Reading the interface between a nanobody and a DUF6514 protein

The nanobody covers a surface of a DUF6514 family protein from Gemmiger where beta strands lie beside a helix. The strands present aliphatic side chains, a tryptophan and basic residues, while the helix adds acidic and small side chains. Nothing here is measured in a laboratory: the structures are predicted, and each effect is judged from a model's assessment of the interface.

Target sequence: MSIFSCTYRITIQKKQVKIVYIYRAVRQELSTPETGPYATFGILALRLEAGQWQKVCLIADVSTSRSFAADLADRCTAGQLDPRQLNDVIEDALAF

Starting nanobody sequence: DVQLVESGGGLVQAGGSLRLSCAASGFTVSDYYMWWGRQAPGKGREWVSGIPSGRGATAYASSVKGRFTISRDNAKNTLYLQMNNLKPEDTALYYCARLDEENEDIFSSYWGQGTQVTVSS

Predicted structure:
Amino acid sequence: MSIFSCTYRITIQKKQVKIVYIYRAVRQELSTPETGPYATFGILALRLEAGQWQKVCLIADVSTSRSFAADLADRCTAGQLDPRQLNDVIEDALAF
Amino acid sequence: DVQLVESGGGLVQAGGSLRLSCAASGFTVSDYYMWWGRQAPGKGREWVSGIPSGRGATAYASSVKGRFTISRDNAKNTLYLQMNNLKPEDTALYYCARLDEENEDIFSSYWGQGTQVTVSS
């Protein structure tokens, strides 16, 4: 089971600015020398800035199950998860 | 053509309720992450609530949680925002939006023109 860390940098976050995140399951086409190409689902964190959603963090390979990844992402959105916690939340969800 | 048309805004006293509607055309609302935003004069746009495609959990900004409920009626292709216990700080132009999850760039959204909600004390 492979979990990638965030591929996008999270820049300076002012203490007084309310930050809004949403999490979306996204289809990923990945490849390794061992597997060749394969499809999976990652979780993408988006931050609302000036009326637009900016990519903040992508964990590229969470599960081959779309419903698992989507449900987890929706729960992260409902809880307004801080994207710095995303990897730990995914690891915990995959453990059980 | 993708269109989103909001309605149901108006003037209401604090403590009151309104239900906003967002009639969608050109796409099926249940296929997309849909959300409500608002913009008060002189302020940036604020995300209020979102509803995922399918049966996933709805989400709310902390300032409205427990007072607002997002829902949709798939037969009418319409998104709703039930707003209860309204406060003067809820005064804003409210708009619905569709997150464009079909593109590799998940940055874009389609927006409606908005409906004004004014809450007097």
């Amino acid at each position: 089971m492979s979990i990638f860390s965030c591929t996008y940098r999270i820049t300076i976050q002012k203490k007084q600015v309310k930050i809004v995140y949403i999490y979306r399951a996204v289809r990923q086409e990945l490849s390794t020398p061992e597997t060749g190409p394969y499809a999976t689902f990652g979780i993408l964190a988006l931050r609302l800035e000036a009326g637009q959603w900016q990519k903040v963090c992508l964990i590229a390979d969470v599960s081959t199950s779309r419903s698992f990844a989507a449900d987890l992402a929706d729960r992260c959105t409902a809880g307004q998860l801080d994207p710095r916690q995303l990897n730990d939340v995914i690891e915990d969800a995959l453990a059980f | 053509d993708v269109q989103l048309v909001e309605s149901g805004g108006g003037l209401v006293q604090a403590g009151g309720s309104l239900r906003l509607s967002c009639a969608a055309s050109g796409f099926t609302v249940s296929d997309y992450y849909m959300w409500w935003g608002r913009q008060a004069p002189g302020k940036g746009r604020e995300w209020v609530s979102g509803i995922p495609s399918g049966r996933g959990a709805t989400a709310y900004a902390s300032s409205v949680k427990g007072r607002f409920t997002i829902s949709r009626d798939n037969a009418k292709n319409t998104l709703y925002l039930q707003m209860n216990n309204l406060k003067p700080e809820d005064t804003a132009l409210y708009y619905c939006a569709r997150l464009d999850e079909e593109n590799e760039d998940i940055f874009s959204s389609y927006w409606g023109q908005g409906t004004q909600v004014t809450v007097s004390s």

Each step alters the baseline, meaning the best design so far, and is compared with it. All changes are in the nanobody, whose binding loops are CDR1, CDR2 and CDR3. Residues are numbered sequentially along each chain.

The first step, p.Pro52Thr/p.Ser53Pro in CDR2, lowers predicted affinity. Thr52 keeps proline's contact with target Asp74 and adds a hydrogen bond, but position 53 stops grazing target Arg24. Binder Tyr33 also leaves Arg24, and binder Trp47 leaves target Trp53, losses that may outweigh the new bond.

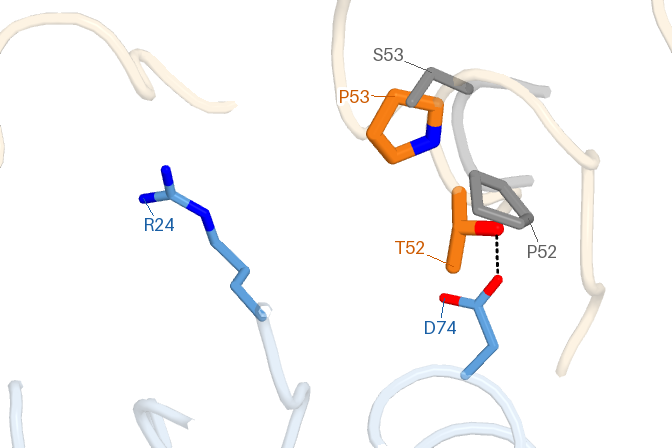
Changes p.Pro52Thr/p.Ser53Pro, with old side chains gray, new ones orange, and target Arg24 and Asp74 blue. Only one of the repeated predictions is pictured each time, with dashes for its possible hydrogen bonds; some don't hold up in repeat predictions, and the text doesn't count them.

With p.Trp35Tyr/p.Leu99Tyr, in CDR1 and CDR3, computed binding goes down. Tyr35 hydrogen-bonds to target Trp53 but no longer reaches target Leu48, and Tyr99 trades target Arg24 for Leu46. Binder Ala59 and Phe107 lose target Ala78 and Trp53 respectively, suggesting a wider disturbance of the fit.

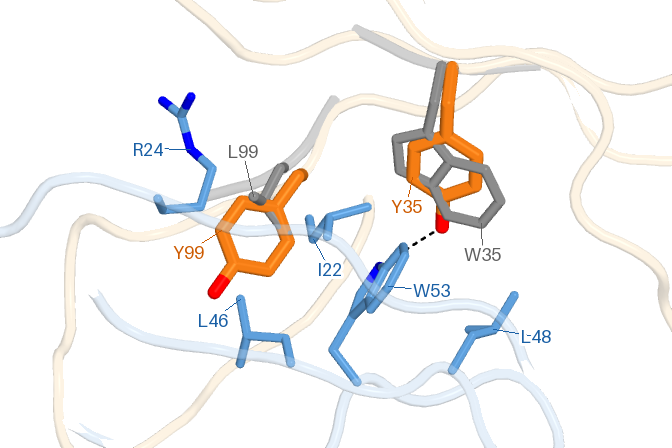
Changes p.Trp35Tyr/p.Leu99Tyr among target Arg24, Leu46, Leu48 and Trp53.

Next, p.Trp35Tyr/p.Arg55Gly leaves predicted affinity about the same, and the baseline stands. Tyr35 makes the same exchange as before, while CDR2 position 55 has no lasting contact in either form. This points to Tyr99 as the likelier cause of the previous loss.

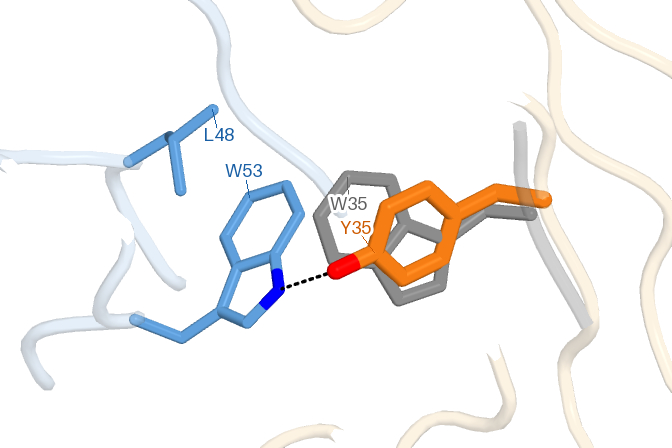
Change p.Trp35Tyr beside target Leu48 and Trp53.

In CDR3, p.Glu101Tyr brings a large predicted loss. Glu101 lies against target Arg24 and forms a salt bridge with it. The variant cannot be placed reliably, so its contacts are unknown, but a bulky ring may fit poorly here.

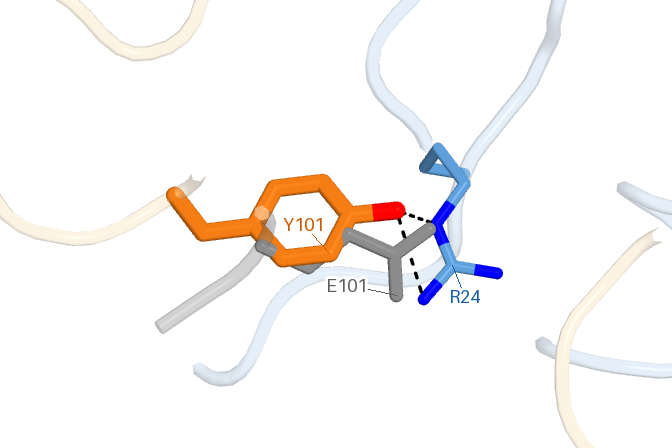
Change p.Glu101Tyr next to target Arg24.

The pair p.Gly56Leu/p.Glu104Arg is predicted to bind far worse. In the baseline, CDR2 Gly56 skims target Asp74, and CDR3 Glu104 has a backbone hydrogen bond to target Lys55. No trustworthy complex emerges; added bulk at 56 or a positive charge near the lysine could be responsible.

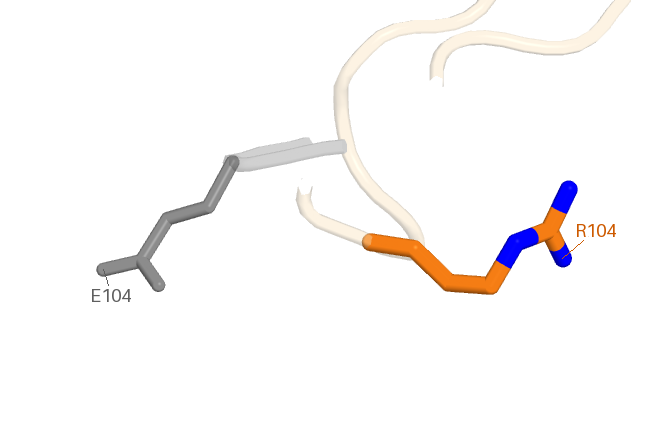
Change p.Glu104Arg laid onto the baseline pose, with no target residue close enough to draw.

With p.Tyr33Val/p.Phe107Ile, computed binding falls steeply. This removes the CDR1 ring resting on target Arg24 and the CDR3 ring lying across target Trp53, Gln54 and Lys55. Smaller branched side chains may not cover those surfaces, though the variant's placement is too uncertain to tell.

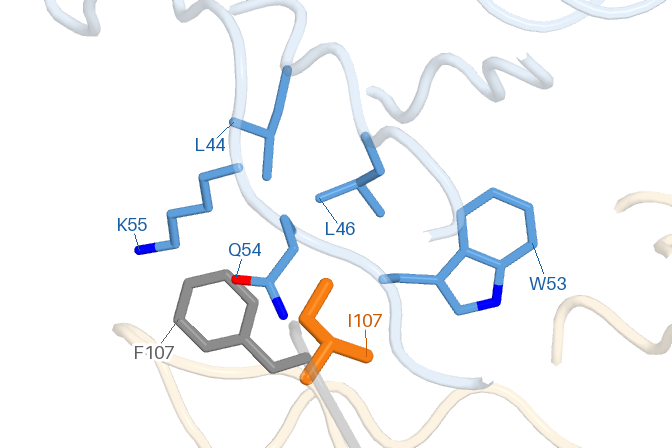
Change p.Phe107Ile on the baseline pose, near target Leu46, Trp53, Gln54 and Lys55.

On its own, p.Glu104Gln makes a much poorer predicted binder, with no dependable pose. Glutamine keeps roughly the same shape but drops the charge. The baseline's backbone hydrogen bond to target Lys55 should not require that charge, so the contacts do not explain this result.

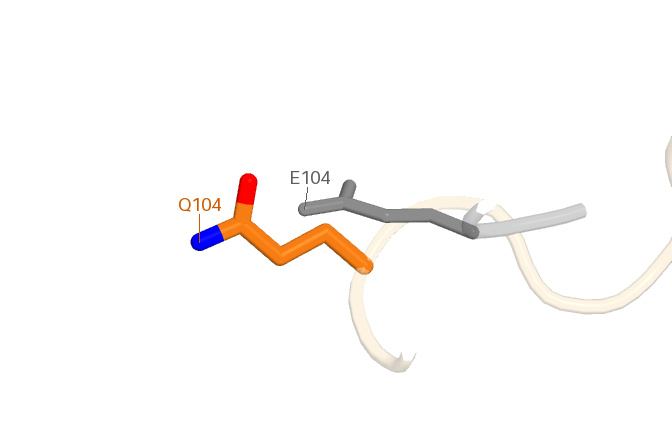
Change p.Glu104Gln, with no target residue near enough to be shown.

For p.Tyr33Phe/p.Ser53Tyr, in CDR1 and CDR2, the predicted loss is large. Both original residues lie by target Arg24, Tyr33 firmly and Ser53 lightly. Without a credible complex, the missing hydroxyl at 33 and the added ring at 53 both remain possible causes.

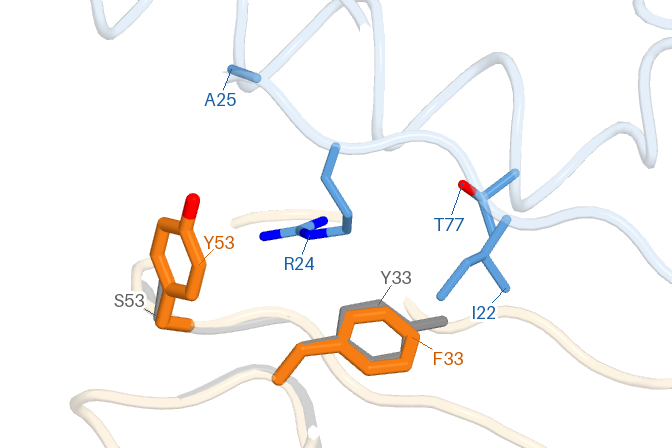
Changes p.Tyr33Phe/p.Ser53Tyr on the baseline pose, near target Ile22, Arg24, Ala25 and Thr77.

Enlarging neighbouring CDR3 residues through p.Ile106Phe/p.Phe107Trp sends predicted affinity far lower. Ile106 normally meets target Leu44 and Leu46, and Phe107 follows the target strand from Trp53 to Lys55. The model settles on no clear arrangement, perhaps because the larger rings crowd this patch.

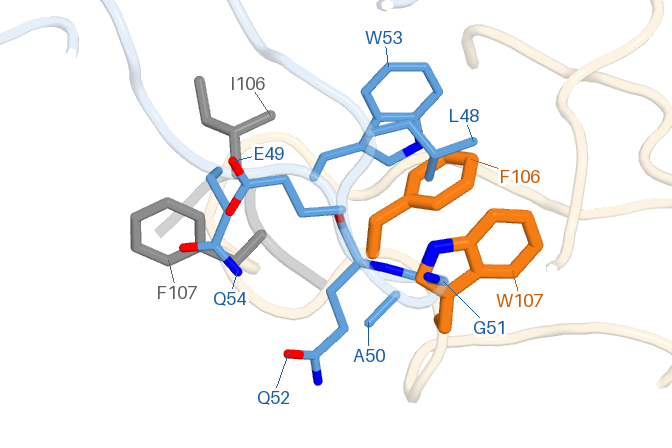
Changes p.Ile106Phe/p.Phe107Trp on the baseline pose, near target Leu48, Trp53 and Gln54.

Also in CDR3, p.Glu104Ile/p.Ser109Asp gives a predicted gain and becomes the baseline. Ile104 preserves the backbone hydrogen bond to target Lys55, and binder Asp105 gains a salt bridge to that lysine. Where Ser109 only brushes target Trp53, Asp109 hydrogen-bonds to it, as suits a good acceptor like carboxylate. This step cannot divide the credit between the changes.

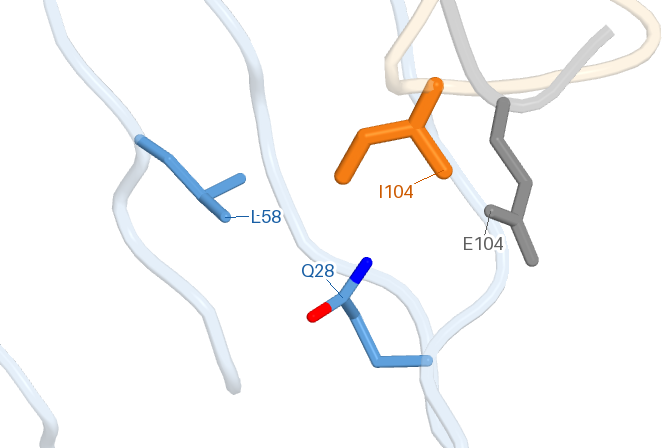
Change p.Glu104Ile beside target Gln28 and Leu58.

Made alone, p.Ser53Pro raises predicted affinity and is carried forward. Ser53 now has no stable contact, and proline only grazes target Arg24, while binder Ser62 loses its hydrogen bond to target Lys18 and binder Phe107 leaves target Lys55. These contacts do not explain the gain, although proline may stiffen CDR2 usefully. The result casts suspicion on Thr52 in the first step, albeit on a different baseline.

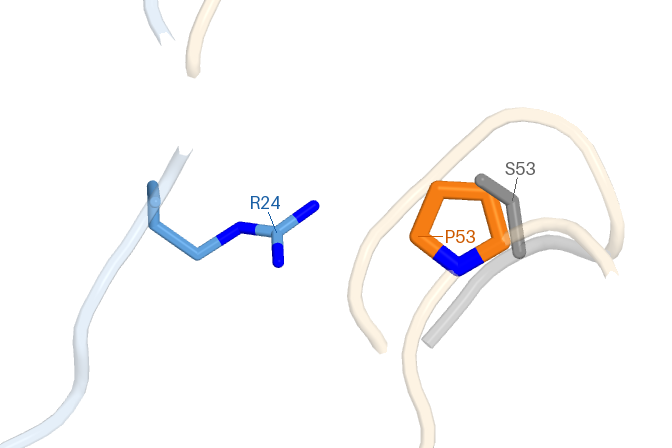
Change p.Ser53Pro near target Arg24.

The combination p.Tyr33Val/p.Pro52Asp is predicted to bind much worse and has no reliable placement. It takes the Tyr33 ring away from target Arg24 and replaces the proline resting on target Asp74 with an acid. Lost packing and repulsion between like charges are both plausible causes.

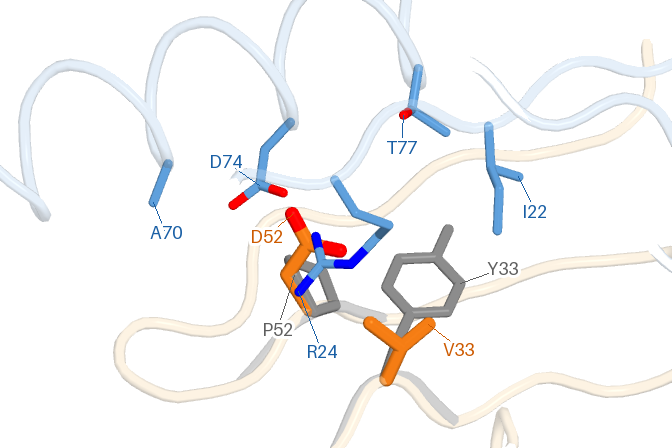
Changes p.Tyr33Val/p.Pro52Asp on the baseline pose, near target Ile22, Arg24, Asp74 and Thr77.

In CDR3, p.Glu101Val/p.Ile104Glu makes a better predicted binder, the new baseline. Val101 gives up the salt bridge to target Arg24 but still lies against it. Position 104 trades its contact with target Val26 and its backbone hydrogen bond for a salt bridge to target Lys55, and stays on target Leu58. Binder Tyr33 gains target Ile22, and binder Phe107 gains target Trp53 and Gln54, while binder Ala57 and Leu99 loosen from target Asp74 and Arg24 respectively. An acid may be more useful at 104 than at 101, though neither change is isolated.

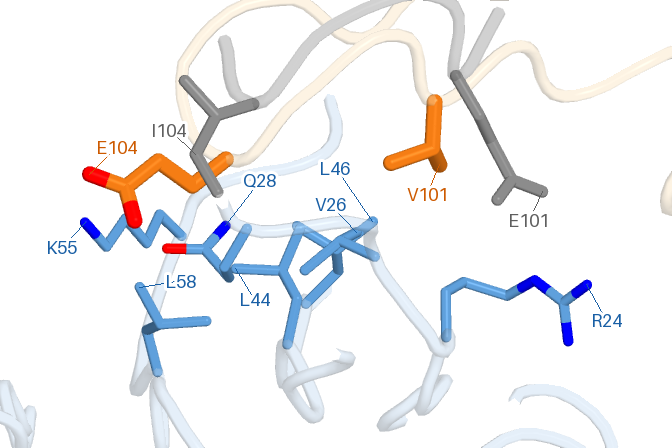
Changes p.Glu101Val/p.Ile104Glu among target Arg24, Val26, Lys55 and Leu58.

After p.Leu99Thr/p.Glu104Val, computed binding goes down. The shorter Thr99 hardly reaches target Trp53, against which leucine sits, and Val104 keeps target Leu58 but cannot pair with Lys55. Binder Trp35 gains target Leu48, while binder Phe107 loses target Gln54. Either change could account for the decline.

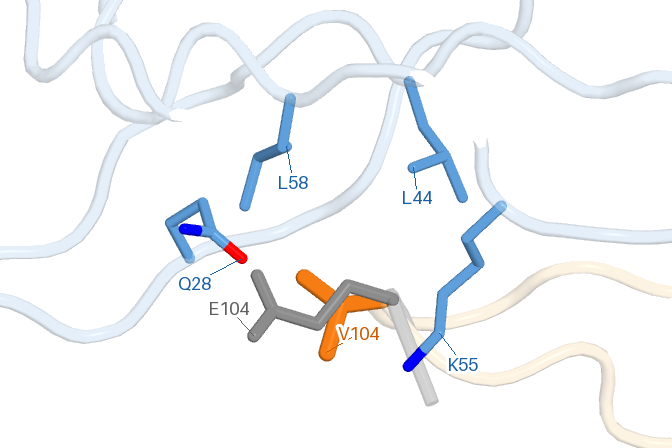
Change p.Glu104Val near target Gln28, Leu44, Lys55 and Leu58.

The CDR2 change p.Ala57Val leaves predicted affinity essentially level and is not kept. Alanine skims target Asp74 and Ala78, whereas valine settles against both and also Arg75. More contact with the helix evidently need not bring a predicted gain.

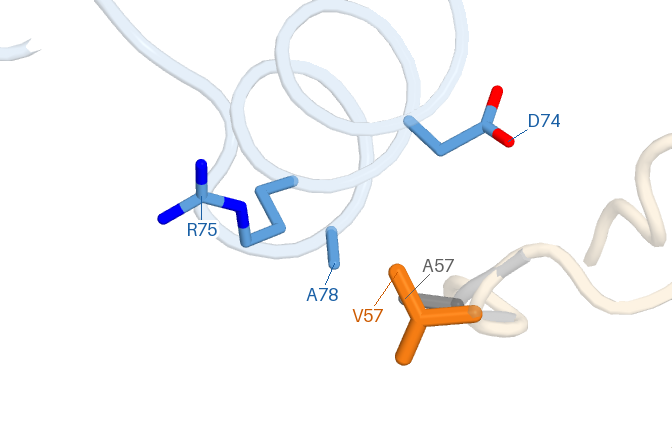
Change p.Ala57Val against target Asp74, Arg75 and Ala78.

One position earlier, p.Gly56Lys lowers predicted affinity. Glycine's faint contact with target Asp74 gives way to a salt bridge with target Asp71. That looks favorable and does not explain the loss; the loop may depend on glycine's backbone freedom.

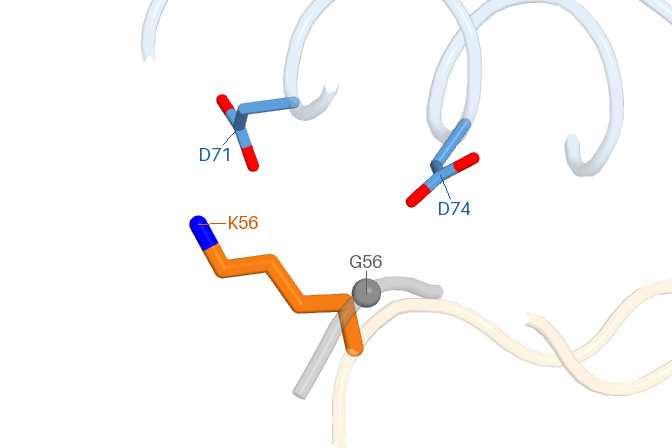
Change p.Gly56Lys near target Asp71 and Asp74.

With p.Asp109Val in CDR3, the design is predicted to bind worse. Valine's side chain cannot accept the hydrogen bond from target Trp53 and scarcely meets it. This supports a role for Asp109 in the earlier paired gain.

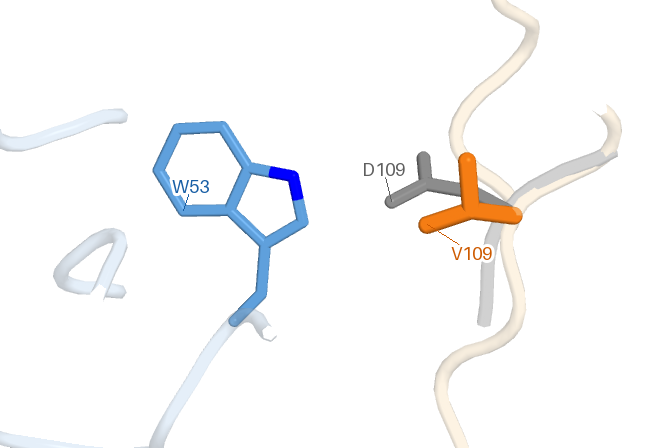
Change p.Asp109Val beside target Trp53.

Together, p.Gly56Lys/p.Phe107Thr produce a predicted loss. Neither new residue holds a lasting contact, whereas Phe107 spans target Leu46, Trp53, Gln54 and Lys55. Binder Val101 leaves target Arg24, and binder Asp109 loses its hydrogen bond. New contacts from binder Ala57, Glu104 and Ile106 apparently do not compensate. Since Lys56 is unfavorable alone, the share due to Thr107 is uncertain.

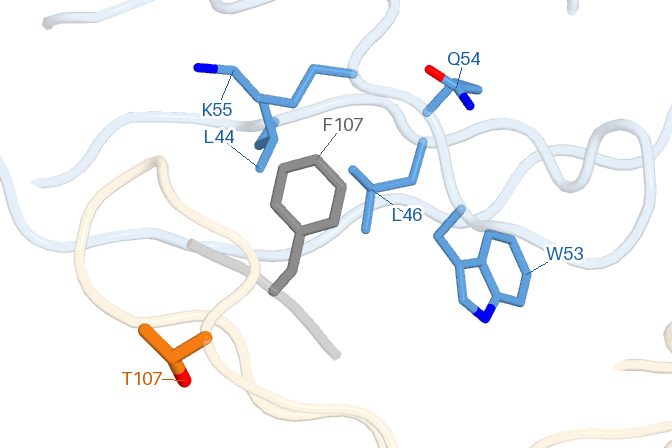
Change p.Phe107Thr near target Leu46, Trp53, Gln54 and Lys55.

The change p.Glu104Trp yields a poorer predicted binder. Tryptophan spreads over target Val26, Gln28, Leu44, Lys55 and Leu58 and makes a backbone hydrogen bond to Lys55, but the salt bridge is gone. Binder Phe107 also loses target Gln54, and binder Asp109 its bond to target Trp53. The added surface seems not to repay these losses.

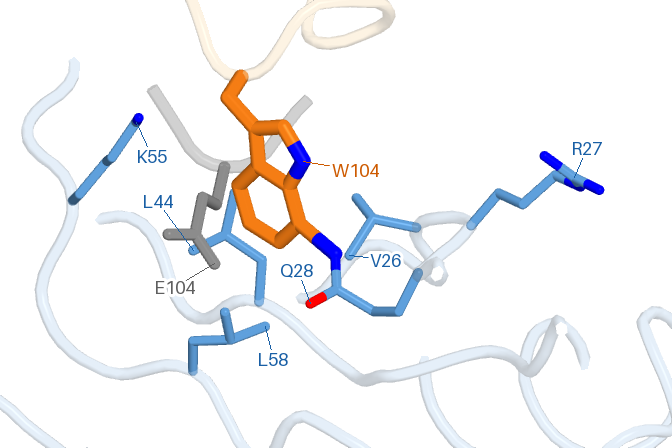
Change p.Glu104Trp among target Val26, Gln28, Leu44, Lys55 and Leu58.

The best design overall carries p.Ser53Pro/p.Glu101Val/p.Ser109Asp, with position 104 back at glutamate. Its predicted affinity is far higher than that of the start, and its interface is modelled with moderate confidence.

Final nanobody sequence: DVQLVESGGGLVQAGGSLRLSCAASGFTVSDYYMWWGRQAPGKGREWVSGIPPGRGATAYASSVKGRFTISRDNAKNTLYLQMNNLKPEDTALYYCARLDVENEDIFSDYWGQGTQVTVSS

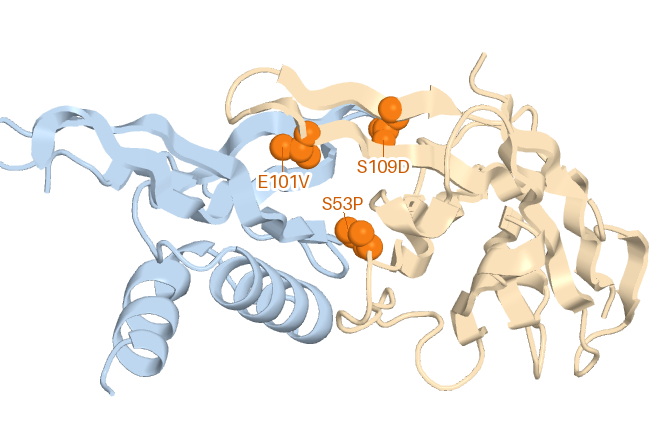
The final complex, with the target pale blue, the nanobody pale orange, and the side chains that differ from the start as orange spheres.

The predictions favor a binder that surrounds target Trp53, with Trp35, Trp47, Leu99 and Phe107 supplying hydrophobic contact and Asp109 a hydrogen bond. Tyrosine appears tolerated at 35. Against target Arg24 they favor Tyr33 and a compact Val101, with no salt bridge required, while target Lys55 is best met by glutamate at binder position 104. In CDR2 they favor prolines at 52 and 53 and glycine at 56.

They disfavor an aromatic ring at 101, glutamine or tryptophan at 104, lysine at 56 and loss of the acceptor at 109. Every variant replacing binder Tyr33, Pro52, Leu99, Ile106 or Phe107 is also predicted to bind worse, though always alongside a second change. An added contact or salt bridge is best judged by what happens to the rest of the interface.